A minibinder against the nucleoid-associated protein MARTH_orf159

The target is MARTH_orf159, a nucleoid-associated protein from Metamycoplasma arthritidis. Its site combines the end of a strand and the adjoining loop with a partly helical stretch of acidic and hydrophobic residues.

Target sequence: MNINEMLKKAKRLQAEMEVEEKEIAKKEFVVKKQGIKVVMLGTRKIKTIEISPALIDPEDPELVQDLVMLAINEAIDIIDEEYDELGDKYSNTSI

Starting minibinder, 86 residues: GKTYNFGILGNSDGKFEVLGEEFSYRARNFKDKITLSVFDDDNAVRFEFDKKTGKIKIYASLKELSKAHKLILKAFKELVEEVLKQ

The two are predicted to dock like this:
Amino acid sequence: MNINEMLKKAKRLQAEMEVEEKEIAKKEFVVKKQGIKVVMLGTRKIKTIEISPALIDPEDPELVQDLVMLAINEAIDIIDEEYDELGDKYSNTSI
Amino acid sequence: GKTYNFGILGNSDGKFEVLGEEFSYRARNFKDKITLSVFDDDNAVRFEFDKKTGKIKIYASLKELSKAHKLILKAFKELVEEVLKQ
């Protein structure tokens, strides 16, 4: 394998990974937890948040704050895992 | 001496099981109300006792309470009725 063939292969692998990244970015990721529903795009932009009336209490604001934060962070973690798995896939194909 | 055991007095969080279902709970004793919030994997239900009126409100996105939630509500009603006697 010469240097030009190696560079052509690397560019092809990069293009393939970029296609898969765009597919992840289009996906919707749904987290439902304890009366919170978050729909997050693979770009990590939040599409919707739904909050149960059971969590809305002016005398107990920390409850809804904590549960929303946990649901959003879980959605981000799920999306991070998708991109990490993609990166692992192309790391294992090197050499 | 202990005459009554009010499990939600003094604010508490924990877990319990009813009809084979595990719930997390959040009990709060505010100035004018007592609340018991119960959670499963997907849902939250809050039972709210108004100390001034003696009435209970229920907050949920569920259309109908499950059998387990109905048993929890009954236990909550009995507990807050004991509070009214004092």

Every structure here is predicted, and every effect on binding is computed rather than measured. Each round ranks a mutated binder against the reference, the best design so far. Residues belong to the binder unless assigned to the target.

Round 1 changes arginine 26 to leucine, lysine 33 to glutamine, aspartate 42 to lysine and arginine 46 to phenylalanine. Arg26 and Lys33 form salt bridges with target Asp60 and Asp57, respectively. Asp42 pairs its backbone with target Gly35, and Arg46 hydrogen-bonds to the backbone of target Pro53, Ala54 and Ile56. The predicted effect on binding, judged against the reference, is a reduction. No reliable pose emerges, plausibly because three positive charges facing an acidic surface are gone.

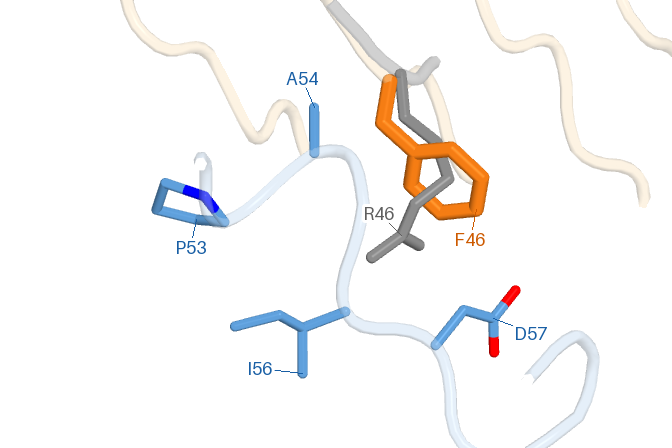
Arginine 46 to phenylalanine, overlaid on the reference pose near target Pro53, Ala54, Ile56 and Asp57, with the old side chain gray, the new orange and the target blue. The close-ups each come from a single predicted structure, whose polar contacts are dashed; the text goes by what most predictions agree on, which may be fewer bonds.

Round 2 changes serine 37 to asparagine, alanine 44 to valine and valine 45 to phenylalanine, all in strands. Ala44 rests on target Leu55, while Ser37 and Val45 graze target Leu63 and Ala54. The mutations yield a binder predicted to grip less firmly than the reference. Its placement is uncertain, so contacts cannot identify the cause.

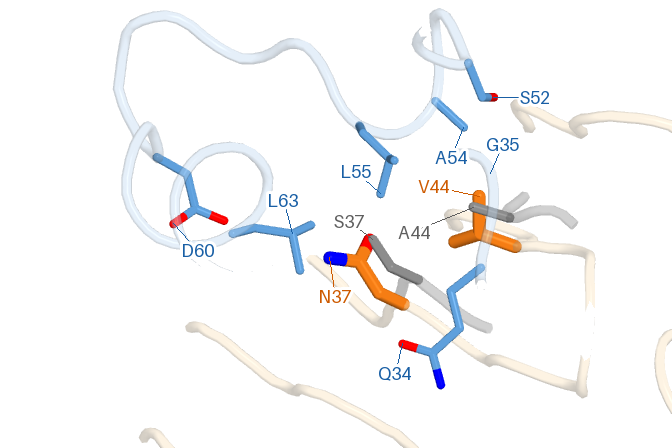
Alanine 44 to valine and serine 37 to asparagine, near target Leu55 and Leu63.

Round 3 changes serine 24 to methionine, phenylalanine 30 to tyrosine and alanine 44 to isoleucine. Ser24 brushes target Gln34, loop residue Phe30 lies against target Glu59 and Asp60, and Ala44 meets target Leu55. The variant's predicted affinity seems about the same as the reference's, and it is not kept. Ile44 additionally reaches target Gln34 and Ala54, but Tyr30 loses target Asp60 and Arg46 stops packing against target Ala54, so gains and losses may cancel.

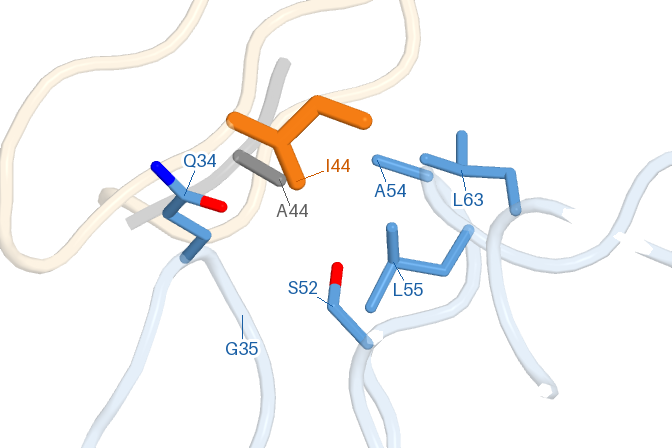
Alanine 44 to isoleucine, near target Gln34, Ala54 and Leu55.

Round 4 changes arginine 28 to isoleucine, glutamate 48 to lysine and serine 61 to threonine. Arg28 skims target Asp60, Ser61 skims target Ser52 and Pro53, and Glu48 sits near the like-charged target Asp57. In the prediction, the variant performs worse than the reference and has no dependable pose. Reversing the charge at 48 should ease repulsion, so the contacts leave this unexplained.

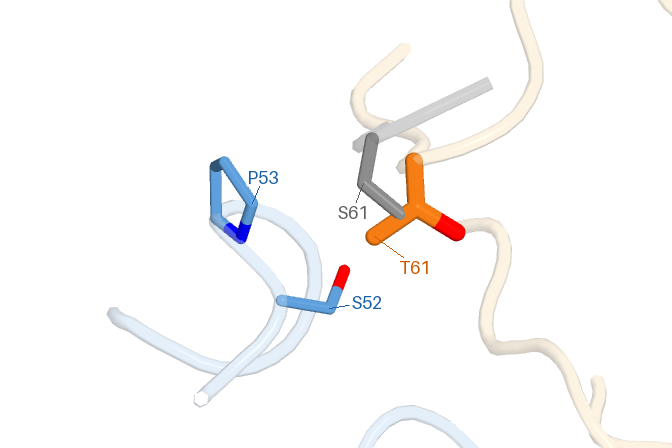
Serine 61 to threonine, near target Ser52 and Pro53.

Round 5 changes arginine 26 to alanine, phenylalanine 39 to valine and valine 45 to alanine. Arg26 bridges to target Asp60, Val45 grazes target Ala54, and Phe39, on the third strand, presses against target Gln34, Leu55 and Leu63. Checked in silico, this looks like a downgrade. The binder cannot be placed with confidence, perhaps because the shorter side chains surrender both charge pairing and packing.

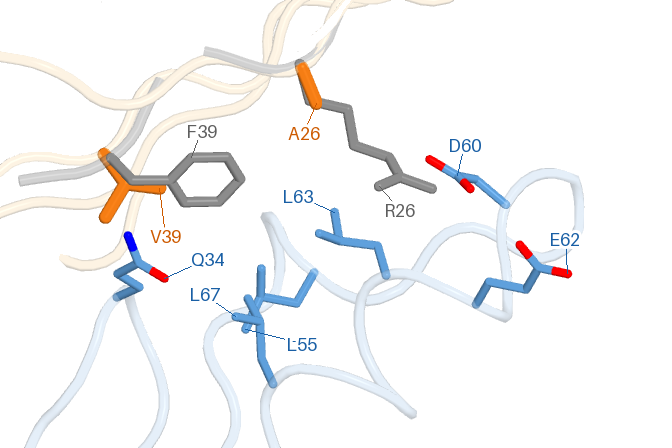
Phenylalanine 39 to valine and arginine 26 to alanine, overlaid on the reference pose near target Leu55, Asp60 and Leu63.

Round 6 changes arginine 26 to methionine, lysine 33 to arginine and phenylalanine 39 to valine, altering both salt bridges and the packing against target Leu63. The computed effect on binding is a reduction, with no settled pose. Position 33 stays positive, so suspicion falls more on the other two mutations.

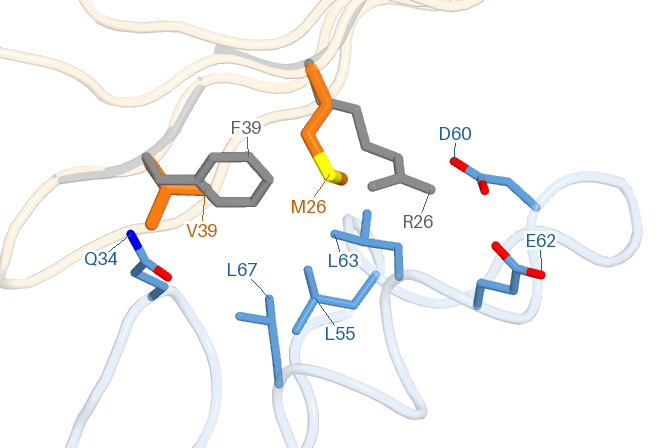
Phenylalanine 39 to valine and arginine 26 to methionine, overlaid on the reference pose near target Asp60 and Leu63.

Round 7 changes aspartate 41 to serine and arginine 46 to asparagine. Both original residues bond to target backbone, Asp41 at target Gln34 and Arg46 around target Ala54. This yields a binder expected to grip less firmly than the reference. The pose is unresolved; asparagine is probably too short to replace arginine's hydrogen bonds.

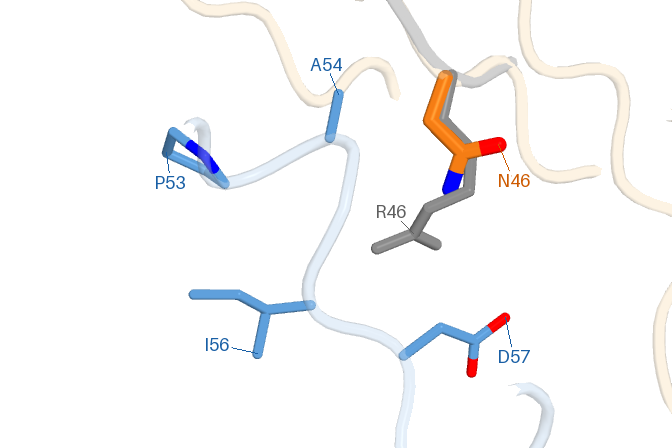
Arginine 46 to asparagine, overlaid on the reference pose near target Pro53, Ala54 and Ile56.

Round 8 changes phenylalanine 39 to asparagine and tyrosine 59 to isoleucine. Phe39 covers target Leu55 and Leu63, and Tyr59, on the fifth strand, leans on target Ala54. Predicted affinity appears lower than the reference's. No trustworthy complex forms, possibly because a small polar amide suits the leucines poorly, though losing the tyrosine may also matter.

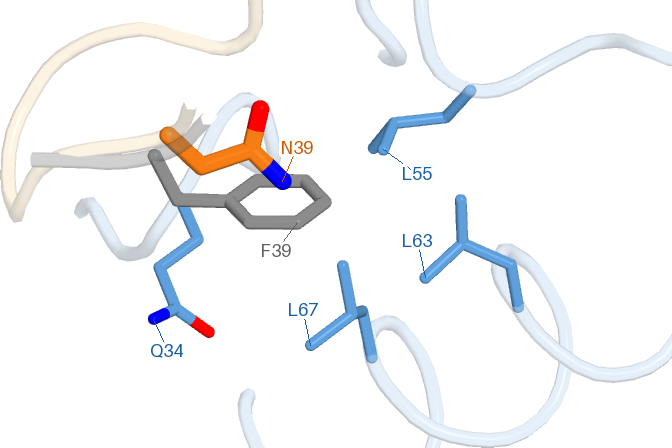
Phenylalanine 39 to asparagine, overlaid on the reference pose near target Leu55, Leu63 and Leu67.

Round 9 changes arginine 26 to valine and phenylalanine 39 to glutamine, replacing two residues that touch target Leu63. The modelled variant performs worse than the reference. Its docking is uncertain, consistent with losing a salt bridge and presenting a polar group to a hydrophobic patch.

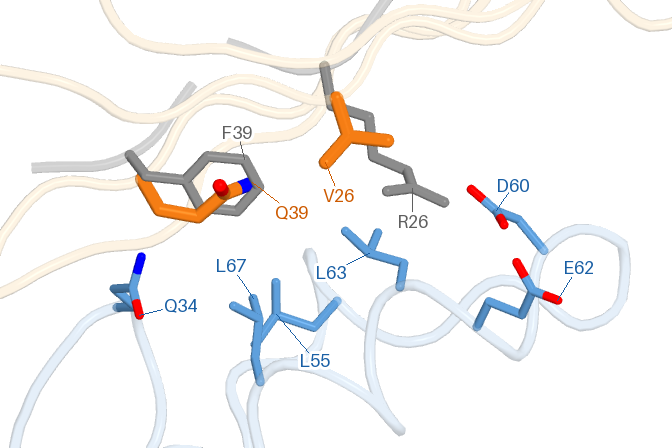
Phenylalanine 39 to glutamine and arginine 26 to valine, near target Asp60 and Leu63.

Round 10 changes phenylalanine 39 to leucine and aspartate 42 to glutamate. Phe39 contacts target Gln34, Leu55 and Leu63, and loop residue Asp42 bonds to target Gly35. In silico, this looks like a large upgrade, and it becomes the reference. Leu39 now packs against target Gln34 and Leu67, while the Glu42 backbone bonds to both target Gln34 and Gly35. A less bulky hydrophobic residue may let the two loops pair more closely, but neither mutation is tested alone.

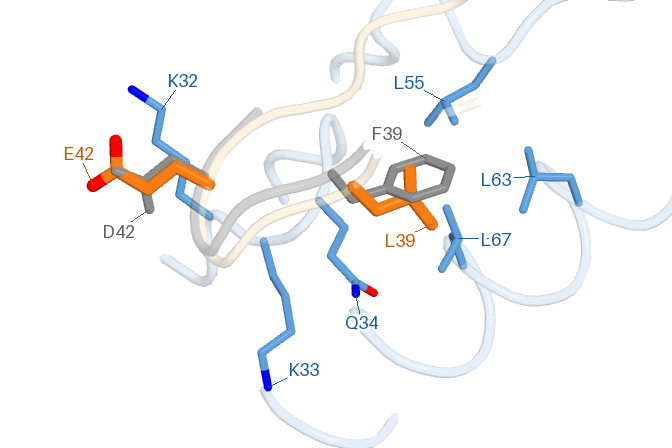
Phenylalanine 39 to leucine and aspartate 42 to glutamate, near target Lys32, Gln34 and Leu67.

Round 11 changes glutamate 42 to asparagine and tyrosine 59 to methionine. Glu42 pairs with the backbone of target Gln34 and Gly35, and Tyr59 touches target Ala54. The predicted effect on binding is a large reduction, leaving no credible pose. Losing either the acid near the target's lysines or the aromatic ring could be responsible.

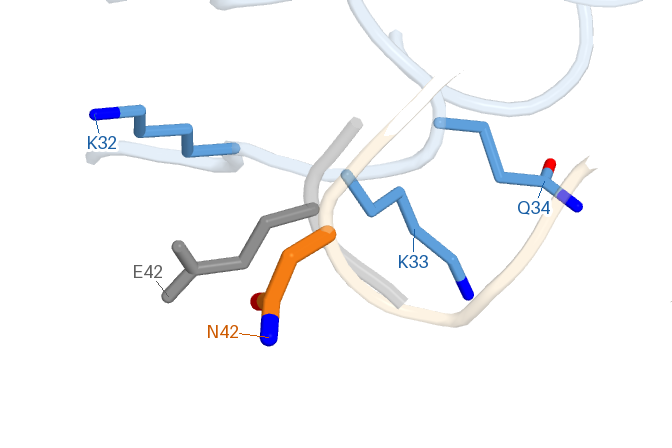
Glutamate 42 to asparagine, near target Lys32, Lys33 and Gln34.

Round 12 changes alanine 60 to serine, lysine 67 to glutamate and lysine 74 to glutamate. Ala60 brushes target Ser52 and Ala54; the lysines, on the binder's helix, make no lasting target contact. The resulting binder is predicted to grip more firmly and becomes the reference. Ser60 only grazes target Ala54 and the new glutamates stay off the interface, although Glu42 now rests against target Lys32. The benefit may be indirect, since the mutated residues' contacts do not explain it.

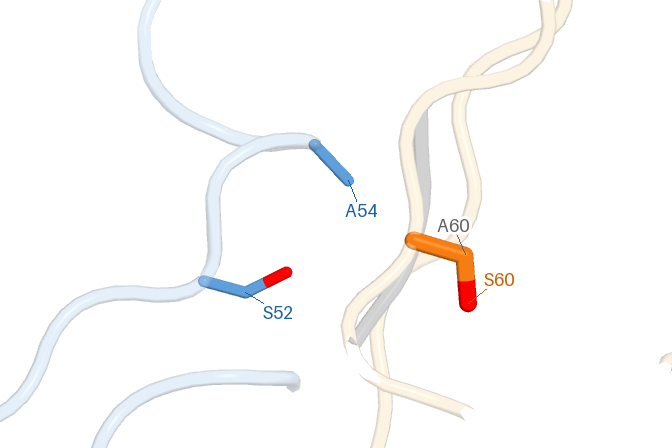
Alanine 60 to serine, near target Ser52 and Ala54.

Round 13 changes aspartate 41 to threonine, glutamate 42 to tryptophan, alanine 44 to isoleucine and serine 60 to tryptophan. Asp41 and Glu42 pair with the target's Gln34 loop, Ala44 meets target Leu55, and Ser60 skims target Ala54. Computed affinity appears far lower than the reference's. Thr41 loses its backbone bond, and Trp42 loses the one to target Gly35. Ile44 packs more widely and new salt bridges form, but Arg46 releases the backbone of target Pro53 and Ile56. The added contacts apparently cannot replace these hydrogen bonds.

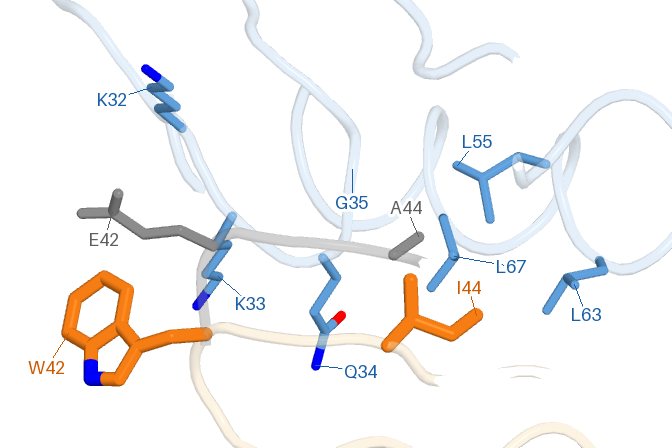
Glutamate 42 to tryptophan and alanine 44 to isoleucine, near target Lys33, Gln34 and Leu55.

Round 14 changes phenylalanine 30 to tyrosine, serine 37 to valine, asparagine 43 to aspartate and serine 61 to asparagine. Phe30 lies on target Glu59, Ser37 grazes target Leu63, and the other two skirt the site. The variant performs better in the prediction and becomes the reference. Tyr30 adds a hydrogen bond to the backbone of target Glu59 and Val37 packs against target Leu63, while Tyr59 leaves target Ala54. The hydroxyl and the nonpolar valine plausibly both help, though tyrosine makes no such bond in round 3.

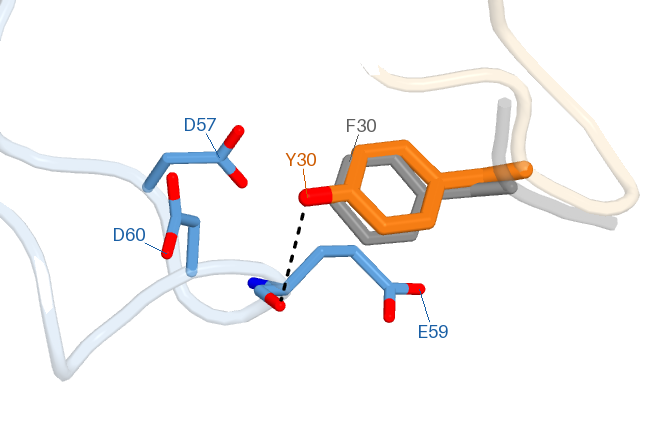
Phenylalanine 30 to tyrosine, near target Asp57, Glu59 and Asp60.

Round 15 changes valine 37 to asparagine, alanine 44 to valine and valine 45 to phenylalanine, at positions facing target Leu63, Leu55 and Ala54, respectively. By computation, this looks like a downgrade, echoing round 2. Val44 gains target Gln34 and Ala54, but Leu39 loses target Leu67, Tyr59 shifts from target Pro53 to Ala54, and Glu42 loses a salt bridge that the reference makes with target Lys32. The combined bulk may nudge the sheet out of position.

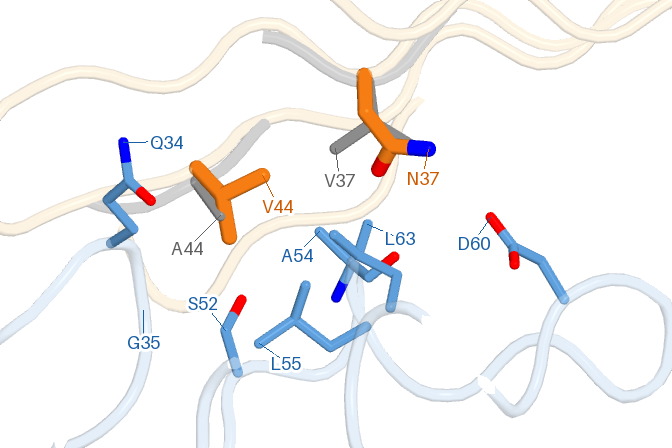
Alanine 44 to valine and valine 37 to asparagine, near target Ala54, Leu55 and Leu63.

Round 16 changes tyrosine 30 to phenylalanine and arginine 46 to proline. Tyr30 bonds to the backbone of target Glu59, and Arg46 to that of target Pro53, Ala54 and Ile56. The modelled effect on binding is a large reduction, without a reliable pose. Neither replacement can donate those bonds, and proline probably also distorts the fourth strand.

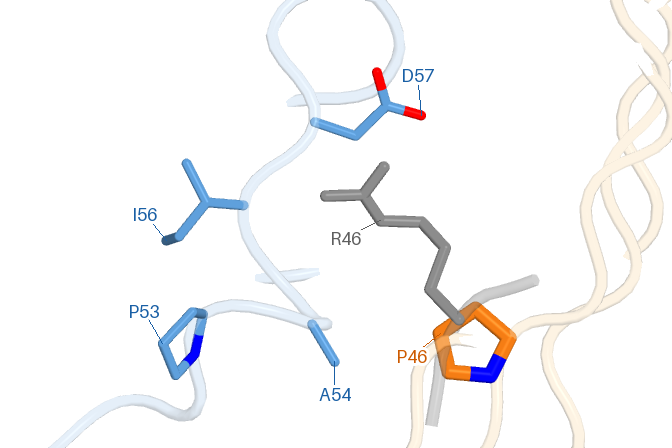
Arginine 46 to proline, near target Pro53, Ala54 and Ile56.

Round 17 changes arginine 26 to valine, lysine 33 to leucine, aspartate 43 to tyrosine and arginine 46 to tyrosine. The basic residues engage the stretch around target Asp57 and Asp60, while Asp43 brushes the target's Gln34 loop. The mutations yield a binder predicted to grip far less firmly than the reference. It finds no definite position, probably through the same loss of positive groups as in round 1.

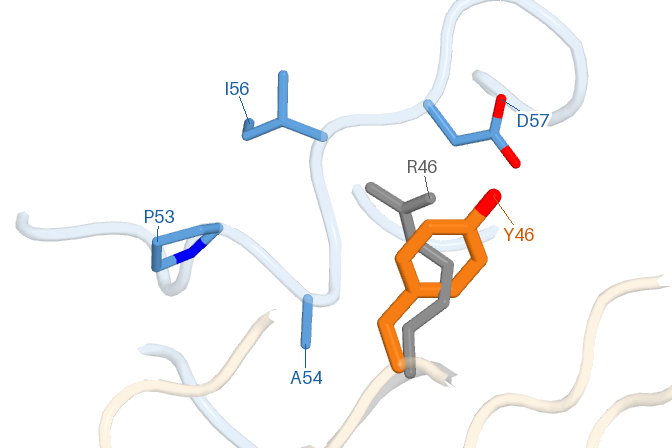
Arginine 46 to tyrosine, overlaid on the reference pose near target Pro53, Ile56 and Asp57.

Round 18 changes glycine 1 to methionine, aspartate 41 to lysine and aspartate 43 to asparagine. Gly1 makes no steady contact, Asp41 bonds to target Gln34, and Asp43 lightly touches the same loop. Predicted affinity seems about the same, and the reference stands. Lys41 keeps the backbone bond despite its reversed charge, suggesting that main-chain geometry matters more than charge here.

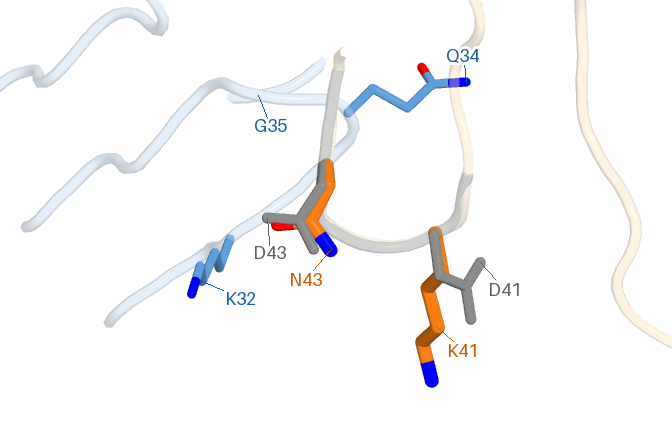
Aspartate 41 to lysine and aspartate 43 to asparagine, near target Lys32, Gln34 and Gly35.

The best design of the series carries the mutations of rounds 10, 12 and 14. It ranks far above the start, with a confidently predicted interface.

Final sequence: GKTYNFGILGNSDGKFEVLGEEFSYRARNYKDKITLVVLDDEDAVRFEFDKKTGKIKIYSNLKELSEAHKLILEAFKELVEEVLKQ

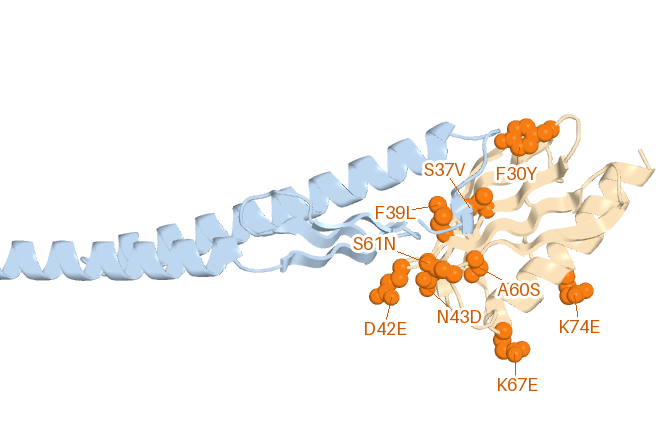
The final complex, with the target pale blue, the binder pale orange and side chains that differ from the start as orange spheres.

The predictions favor a binder that meets the target's acidic stretch with positive groups: Arg26 for target Asp60, Lys33 for target Asp57, and Arg46 for the backbone of target Pro53, Ala54 and Ile56. Tyr30 adds a donor for the backbone of target Glu59. Against target Leu55, Leu63 and Leu67, they favor modest aliphatic side chains, namely Ala44, Val37 and Leu39. Positions 41 and 42 pair their backbone with target Gln34 and Gly35, with glutamate preferred at 42 beside target Lys32.

Because mutations always come in groups, these individual roles remain inferences. The predictions disfavor removing the basic residues at 26, 33 and 46, placing valine or a polar amide at 39, and adding bulk in combinations that disturb the backbone hydrogen bonds or the neighboring packing.